# Substitutions in a nanobody against a spore coat protein U/FanG domain

The target is a spore coat protein U/FanG domain-containing protein.

Target sequence: MNFGNVTGGIPANIDQTATLTLTCLKNTAYQISLNNGQNNPAATSTRRMATTLGTGTYYLTYELYRDSARSLRWGNTLNVDTVGGTGSGSAQQLTIYGRVPPVTGQPPAGAYNDLVQVTITY

Starting nanobody (both chains are numbered sequentially): QVKLEESGGGLVQAGGSLRLSCAASGRPISDYTTGWFRQTPGKERELVAAIVRNSDKTHYADSVKGRFTISRDNAKSTVYLQMNSLKPEDTAVYYCAAYTPFSPDVYWGPGTQVTVSS

The two are predicted to dock like this:
């Protein structure tokens, strides 16, 4: 998922999508978990992208949602905030809805990245 | 399609209690995992409590554990949130949502205001 480069302020939400493709056996129930990423503050679920400039590390908060209105966070608590389904025996596509909220000021320019682990439970 | 309607919100003094109700029509509430969410102006909705579809398993946000209890009455097609020991920080619009692990669709109620005065 690419939110674009940070070259100035972020005055409004930046919304993007990504596609997750999976193939599960027909009639097999599954759930898809997204972890909190590699840059969340300790003991929190807050997702952040990071960039390193010189000796400093800088962050931007973002979030991943399971709905197009971006109202239900896609997380890693089974049966609560995961996304599930039943395998069709064929490839199935799921959409991940992402958002970078506005920030005050001007964050350092750079490439902000994160890695989110996808877990399938069946 | 399930339609949800919250009730039971209002003004309460700190330390008091309220019980919120989420009544479902169109489809039985038992077909869904039901979550209570809350939102303050300028912030995202946060999950407060959930009761899992087809089970008695429940989940609570850390900020409400020990104070809030979610329950379900399948005969009345209603999910409840019992809120005890209320704090001013609990002031928000409370929404119920119905969803399943099998669909990205989320069905929301219109919300009910809870205000906790100090």
């Amino acid at each position: 998922m690419n939110f674009g480069n940070v070259t100035g302020g972020i005055p409004a939400n930046i919304d993007q999508t990504a596609t997750l493709t999976l193939t599960c056996l027909k009639n097999t129930a599954y759930q898809i978990s997204l972890n909190n990423g590699q840059n969340n503050p300790a003991a929190t679920s807050t997702r952040r992208m990071a960039t390193t400039l010189g000796t400093g590390t800088y962050y931007l908060t973002y979030e991943l949602y399971r709905d197009s209105a971006r109202s239900l966070r896609w997380g890693n608590t089974l049966n609560v905030d995961t996304v599930g389904g039943t395998g069709s025996g064929s490839a199935q596509q799921l959409t991940i809805y992402g958002r970078v909220p506005p920030v005050t000021g001007q964050p350092p320019a750079g490439a902000y990245n994160d890695l989110v682990q996808v877990t399938i439970t069946y | 399609q399930v339609k949800l309607e919250e009730s039971g919100g209002g003004l309460v003094q700190a330390g008091g209690s309220l019980r919120l109700s989420c009544a479902a029509s169109g489809r039985p509430i038992s077909d869904y995992t039901t979550g209570w969410f809350r939102q303050t102006p300028g912030k995202e909705r946060e999950l407060v409590a959930a009761i899992v579809r087809n089970s008695d398993k429940t989940h609570y946000a850390d900020s409400v554990k020990g104070r809030f209890t979610i329950s379900r009455d399948n005969a009345k097609s209603t999910v409840y949130l019992q809120m005890n020991s209320l704090k001013p920080e609990d002031t928000a619009v409370y929404y119920c949502a119905a969803y399943t692990p099998f669909s990205p669709d989320v069905y929301w109620g219109p919300g009910t205001q809870v205000t906790v005065s100090s």

None of these binders has been made or assayed; all structures and binding effects are computed predictions.

## 1. Y99->K

Y99, in the binder's CDR3, rests against target L72 and hydrogen-bonds to the backbone of target V80. The binder is changed by Y99->K, and what follows for predicted binding is impairment.

The variant has no reliable docked position. A flexible, charged lysine is probably a poor replacement for a ring beside these hydrophobic residues. The starting design remains the running best.

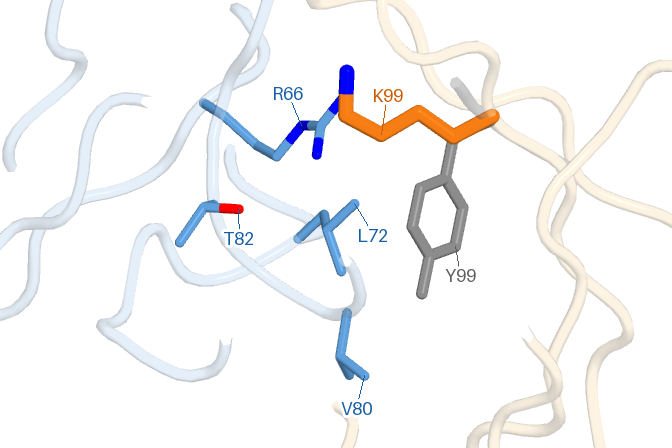
Y99->K overlaid on the earlier design's pose near target R66, L72, V80 and T82, with the old side chain gray, the new one orange and target residues blue. Each close-up shows one of several predicted models, with close polar atoms joined by dashes; the text counts only contacts that most of the models share.

## 2. N54->Y

The binder's N54, in CDR2, has no consistent contact with the target. With N54->Y evaluated, this binder is predicted to bind more strongly than the running best.

Y54 makes no lasting contact either. Elsewhere, binder T33 gains a hydrogen bond to the backbone of target N79, and binder E44 forms a salt bridge with target R99. The benefit may be indirect, through a shift in how the nanobody sits. Y54 is carried forward.

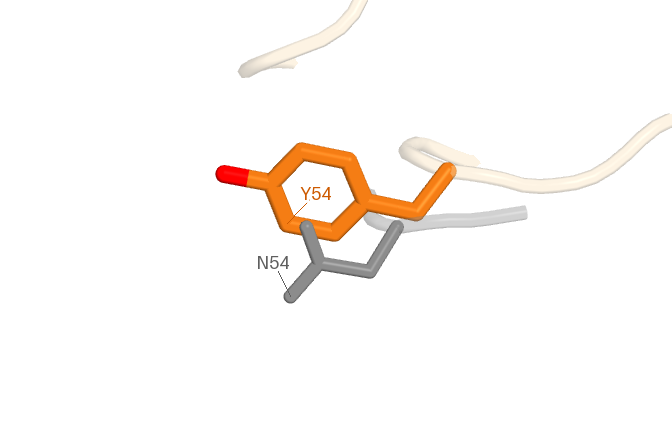
N54->Y, with no target residue close enough to draw.

## 3. F102->W

F102, in the binder's CDR3, lies against G84 and G85 on a target strand. With F102->W, this binder is expected to grip the target far worse.

No dependable binding arrangement emerges. Glycines leave the backbone exposed for a flat ring to cover, but tryptophan's fused rings may be too broad for this spot. F102 stays.

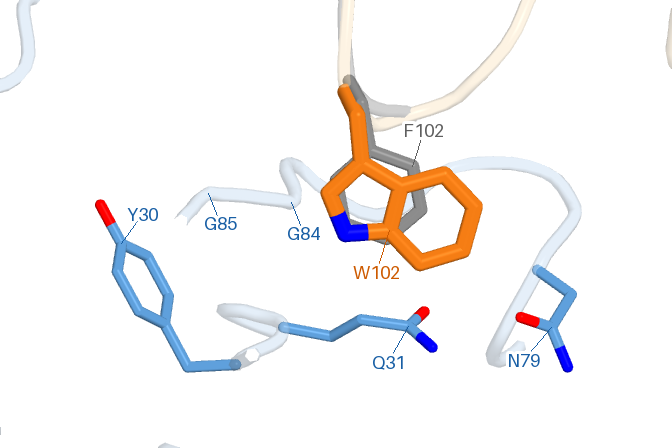
F102->W near target Y30, Q31, N79, G84 and G85.

## 4. P28->T

The binder's P28, in CDR1, does not regularly touch the target. The P28->T variant should, by prediction, bind about as well as the running best.

T28 also stays clear of the interface, which probably explains why exchanging a rigid residue for a small polar one matters little. The substitution is not kept.

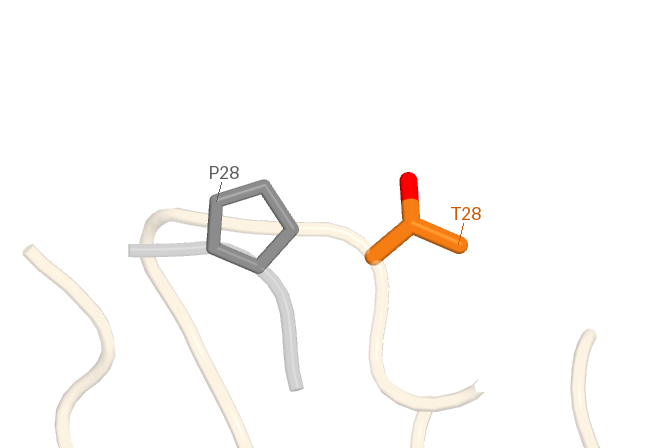
P28->T, with no target residue within drawing distance.

## 5. T100->N

The binder's T100, in CDR3, hydrogen-bonds through its backbone to target R66. In the model, T100->N renders the binder less sticky toward the target.

The variant's placement is uncertain. Asparagine has the same backbone atoms, so the old contact does not explain the loss; threonine's branched side chain may help shape the loop. T100 is retained.

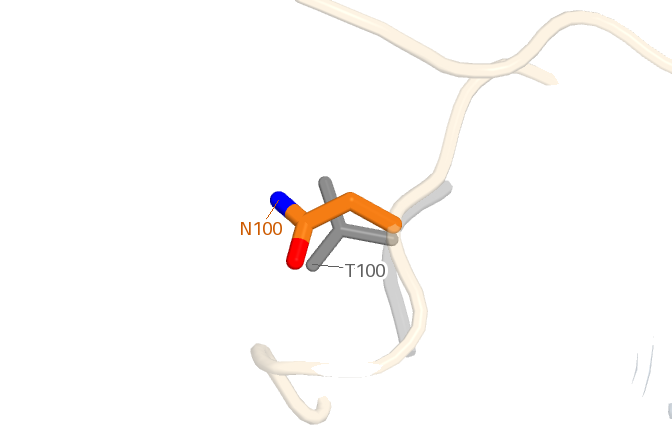
T100->N, with no target residue near enough to show.

## 6. T33->I

The binder's T33, in CDR1, hydrogen-bonds to the backbone of target N79. The T33->I variant is set against the running best, and its computed binding is inferior.

It finds no convincing fit. Isoleucine keeps threonine's branching but adds bulk and lacks the hydroxyl, so it likely leaves the target's backbone without a polar partner. T33 stays.

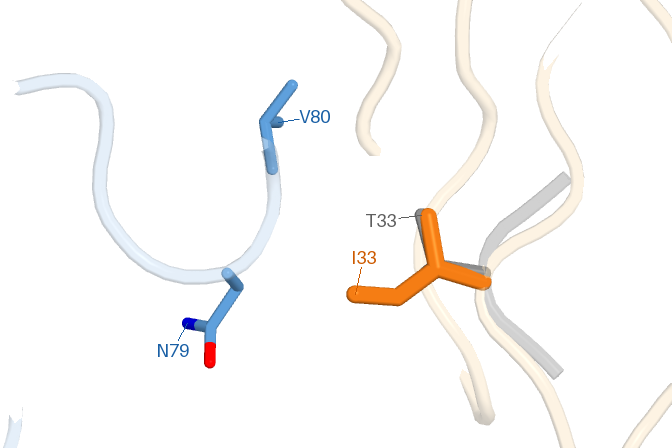
T33->I beside target N79 and V80.

## 7. P101->G

P101, in the binder's CDR3, touches target N79 and shares a backbone-to-backbone hydrogen bond with target G84. The substitution is P101->G, and the predicted consequence for binding is severe impairment.

The complex cannot be modelled with confidence. Glycine removes both the packing surface and the restraint on the backbone, which may leave the loop too loose to pair with G84. P101 is retained.

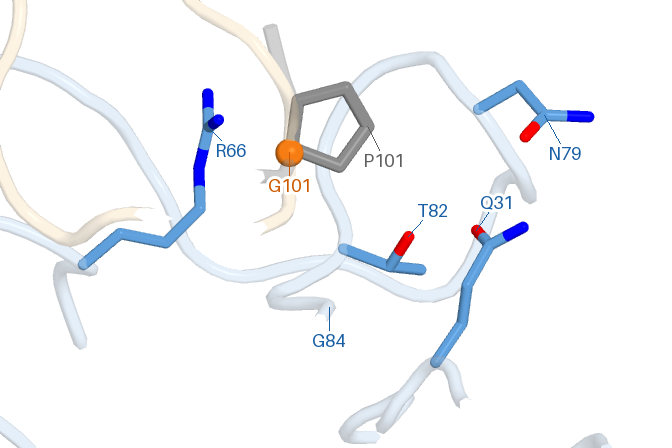
P101->G among target Q31, R66, N79, T82 and G84.

## 8. Y99->M

Binder Y99 contacts target L72 and bonds to the backbone of target V80. Evaluated with Y99->M, this binder is predicted to bind much more weakly than the running best.

No trustworthy pose results. Methionine is hydrophobic but has neither a ring nor a side-chain hydrogen-bond donor. Since lysine can donate and also loses ground, the site probably wants a donor held on a rigid ring. Y99 stays.

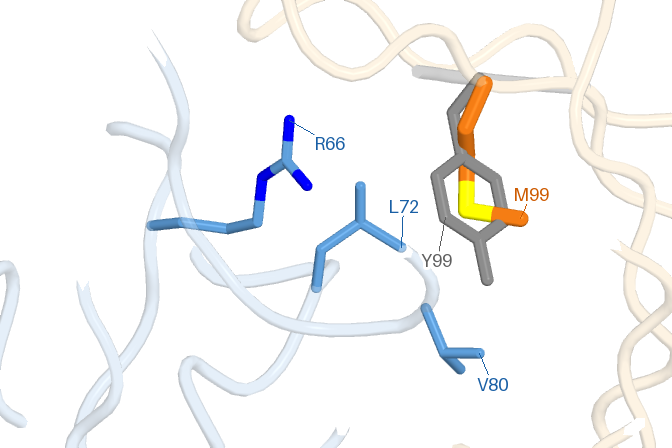
Y99->M overlaid on the earlier design's pose near target R66, L72 and V80.

## 9. P101->Y

Binder P101 sits against target N79, with its backbone bonded to target G84. With P101->Y, this binder is expected to grip the target about the same.

Y101 keeps the backbone bond and leans on target Q31 and G84 instead of N79. Binder W108 gains a hydrogen bond to target S71, but binder F102 loses its hold on both glycines. The gains and losses seem to cancel, and the running best is unchanged.

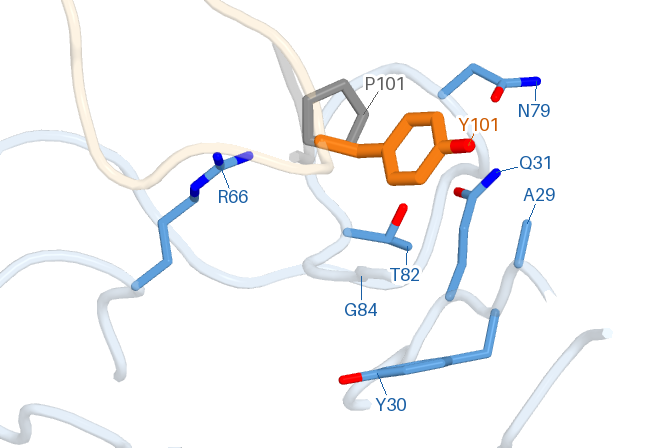
P101->Y near target Q31, N79, T82 and G84.

## 10. F102->T

The ring of binder F102 covers target G84 and G85. The F102->T variant is predicted to bind far less tightly than the running best.

Its position on the target is unresolved. A short, polar threonine probably cannot cover the exposed strand. Together with the tryptophan result, this suggests a need for a particular size and shape. F102 remains.

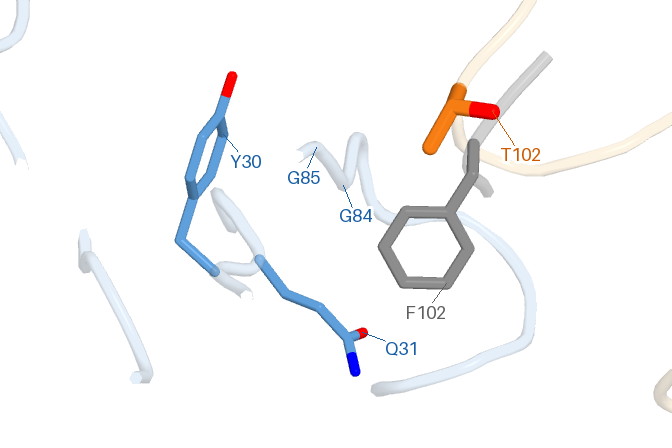
F102->T near target Y30, Q31, G84 and G85.

## 11. Y99->W

Binder Y99 pairs a contact on target L72 with a hydrogen bond to the backbone of target V80. In the calculation, Y99->W makes the binder stickier toward the target.

W99 preserves the hydrogen bond and nestles against V80 in place of L72. Binder H59 gains a hydrogen bond to target T77, and binder D62 gains one to the backbone of target S45, while binder T100 and S103 lose their backbone bonds to target R66. Unlike lysine or methionine, tryptophan likely suits the site by combining a rigid aromatic surface with a donor. W99 joins Y54 in the running best.

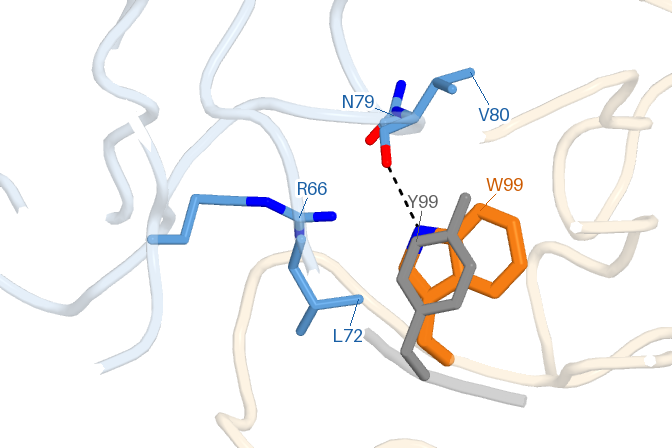
Y99->W among target R66, L72, N79 and V80.

## 12. P101->H

Binder P101 now touches target Q31 and N79, and still bonds to the backbone of target G84. Compared with the running best, the P101->H variant has inferior predicted binding.

H101 keeps the backbone bond and, like tyrosine, contacts Q31 and G84 but not N79. The binder regains its R66 bonds and the contact of W99 with target L72. However, it loses the hydrogen bonds to target T77 and S45, and binder F102 leaves Q31. A ring here appears to rearrange the interface without improving it, so P101 stays.

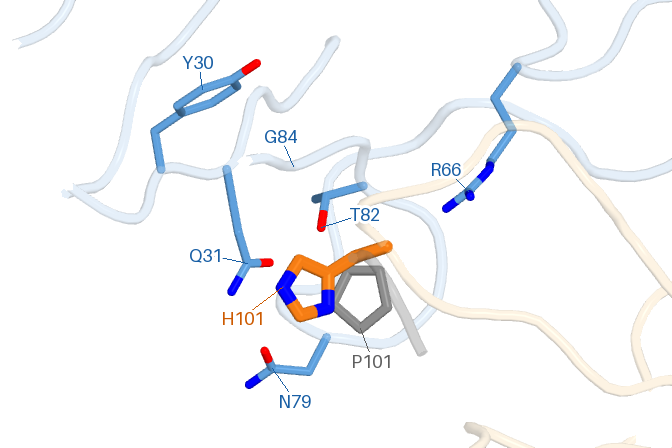
P101->H near target Q31, R66, N79, T82 and G84.

## 13. F102->L

Binder F102 now lies against target Q31 as well as G84 and G85. The binder is changed by F102->L, and a large impairment of binding is predicted.

The variant settles into no credible arrangement. Leucine is hydrophobic but branched rather than flat, so hydrophobicity alone is apparently insufficient on this strand. F102 is retained.

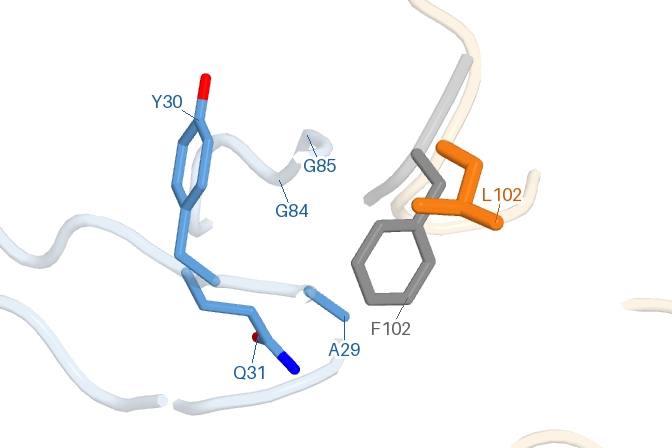
F102->L near target Q31, G84 and G85.

## 14. V52->S

The binder's V52, in CDR2, presses against N79 in a target loop. Evaluated with V52->S, this binder is expected to bind more weakly than the running best.

S52 only grazes N79, although binder Y54 now reaches it. Binder W99 regains target L72 and binder T100 regains target R66, but the contacts of binder A50 with target V80, binder D62 with target S45 and binder F102 with target Q31 disappear. Valine's nonpolar bulk probably helps seat the target loop. V52 stays.

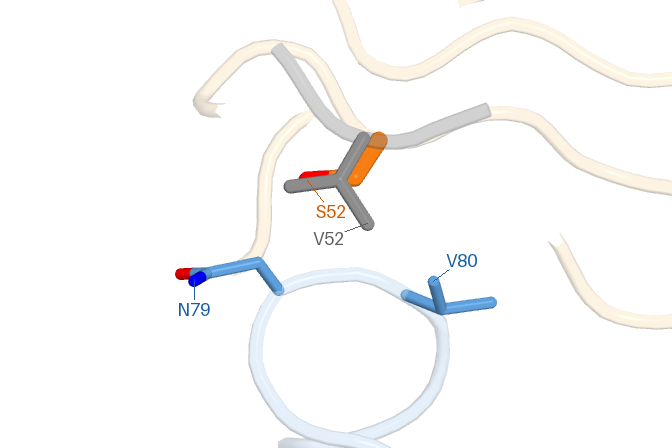
V52->S beside target N79 and V80.

## 15. P101->V

Binder P101 contacts target Q31 and N79 and pairs with the backbone of target G84. With P101->V, this binder is modelled to grip the target better.

V101 keeps all these contacts and adds target V80 and T82, while binder W99 gives up its packing against V80. Compact, branched valine likely fills the space better than proline, restrains the backbone more than glycine, and avoids the rearrangements seen with tyrosine and histidine. V101 is carried forward.

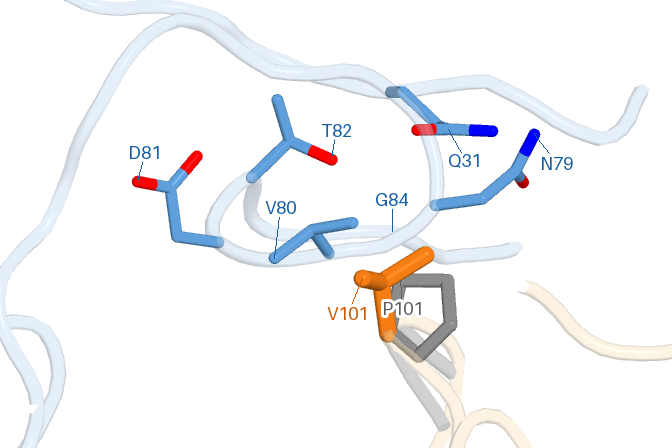
P101->V among target Q31, N79, V80, T82 and G84.

## 16. F102->Y

Binder F102 spans target Q31, G84 and G85. The F102->Y variant should bind about as well as the running best, according to the prediction.

Y102 preserves all these contacts and adds a hydrogen bond to Q31. The shared six-membered ring probably provides the fit that tryptophan, threonine and leucine lack. The extra bond may merely replace one with water. F102 is kept.

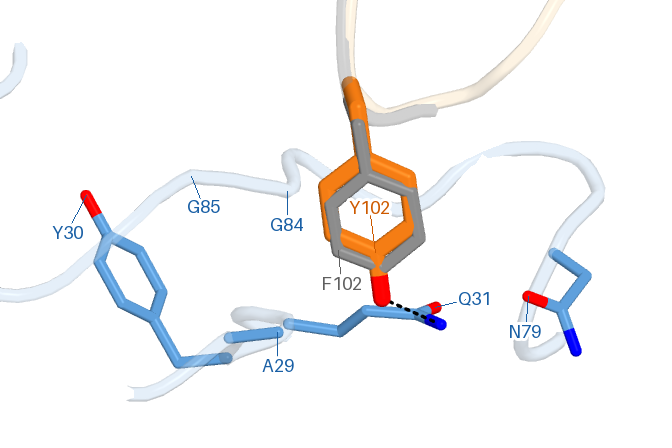
F102->Y near target Q31, N79, G84 and G85.

## What the predictions favor

The best design overall carries N54->Y, Y99->W and P101->V. It is predicted to bind far better than the starting nanobody, with moderate confidence in the modelled interface.

Final sequence: QVKLEESGGGLVQAGGSLRLSCAASGRPISDYTTGWFRQTPGKERELVAAIVRYSDKTHYADSVKGRFTISRDNAKSTVYLQMNSLKPEDTAVYYCAAWTVFSPDVYWGPGTQVTVSS

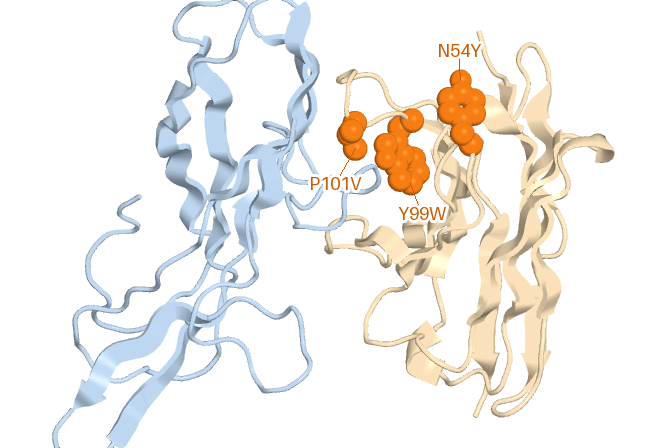
The final complex, with the target pale blue, the binder pale orange and the side chains that differ from the start as orange spheres.

The predictions favor a binder whose CDR3 bridges the target's N79–T82 loop segment and G84–G85 strand. Binder position 99 needs an aromatic donor for the V80 backbone, preferably tryptophan. Position 101 does best with compact valine, its backbone paired to target G84. Position 102 needs phenylalanine or tyrosine across target Q31 and the glycines.

Around this core, the models favor the hydroxyl of binder T33 and the nonpolar bulk of binder V52 at target N79, along with binder T100 and Y54, whose roles seem indirect. Further contacts, not tested by substitution, come from binder F37, V106 and W108 on target L72, binder A50 and H59 on target V80, and polar links from binder H59, D62 and E44 to target T77, S45 and R99, respectively.

The predictions argue against flexible side chains at binder position 99, glycine or histidine at 101, and oversized or nonaromatic residues at 102. They also disfavor isoleucine at 33, serine at 52 and asparagine at 100.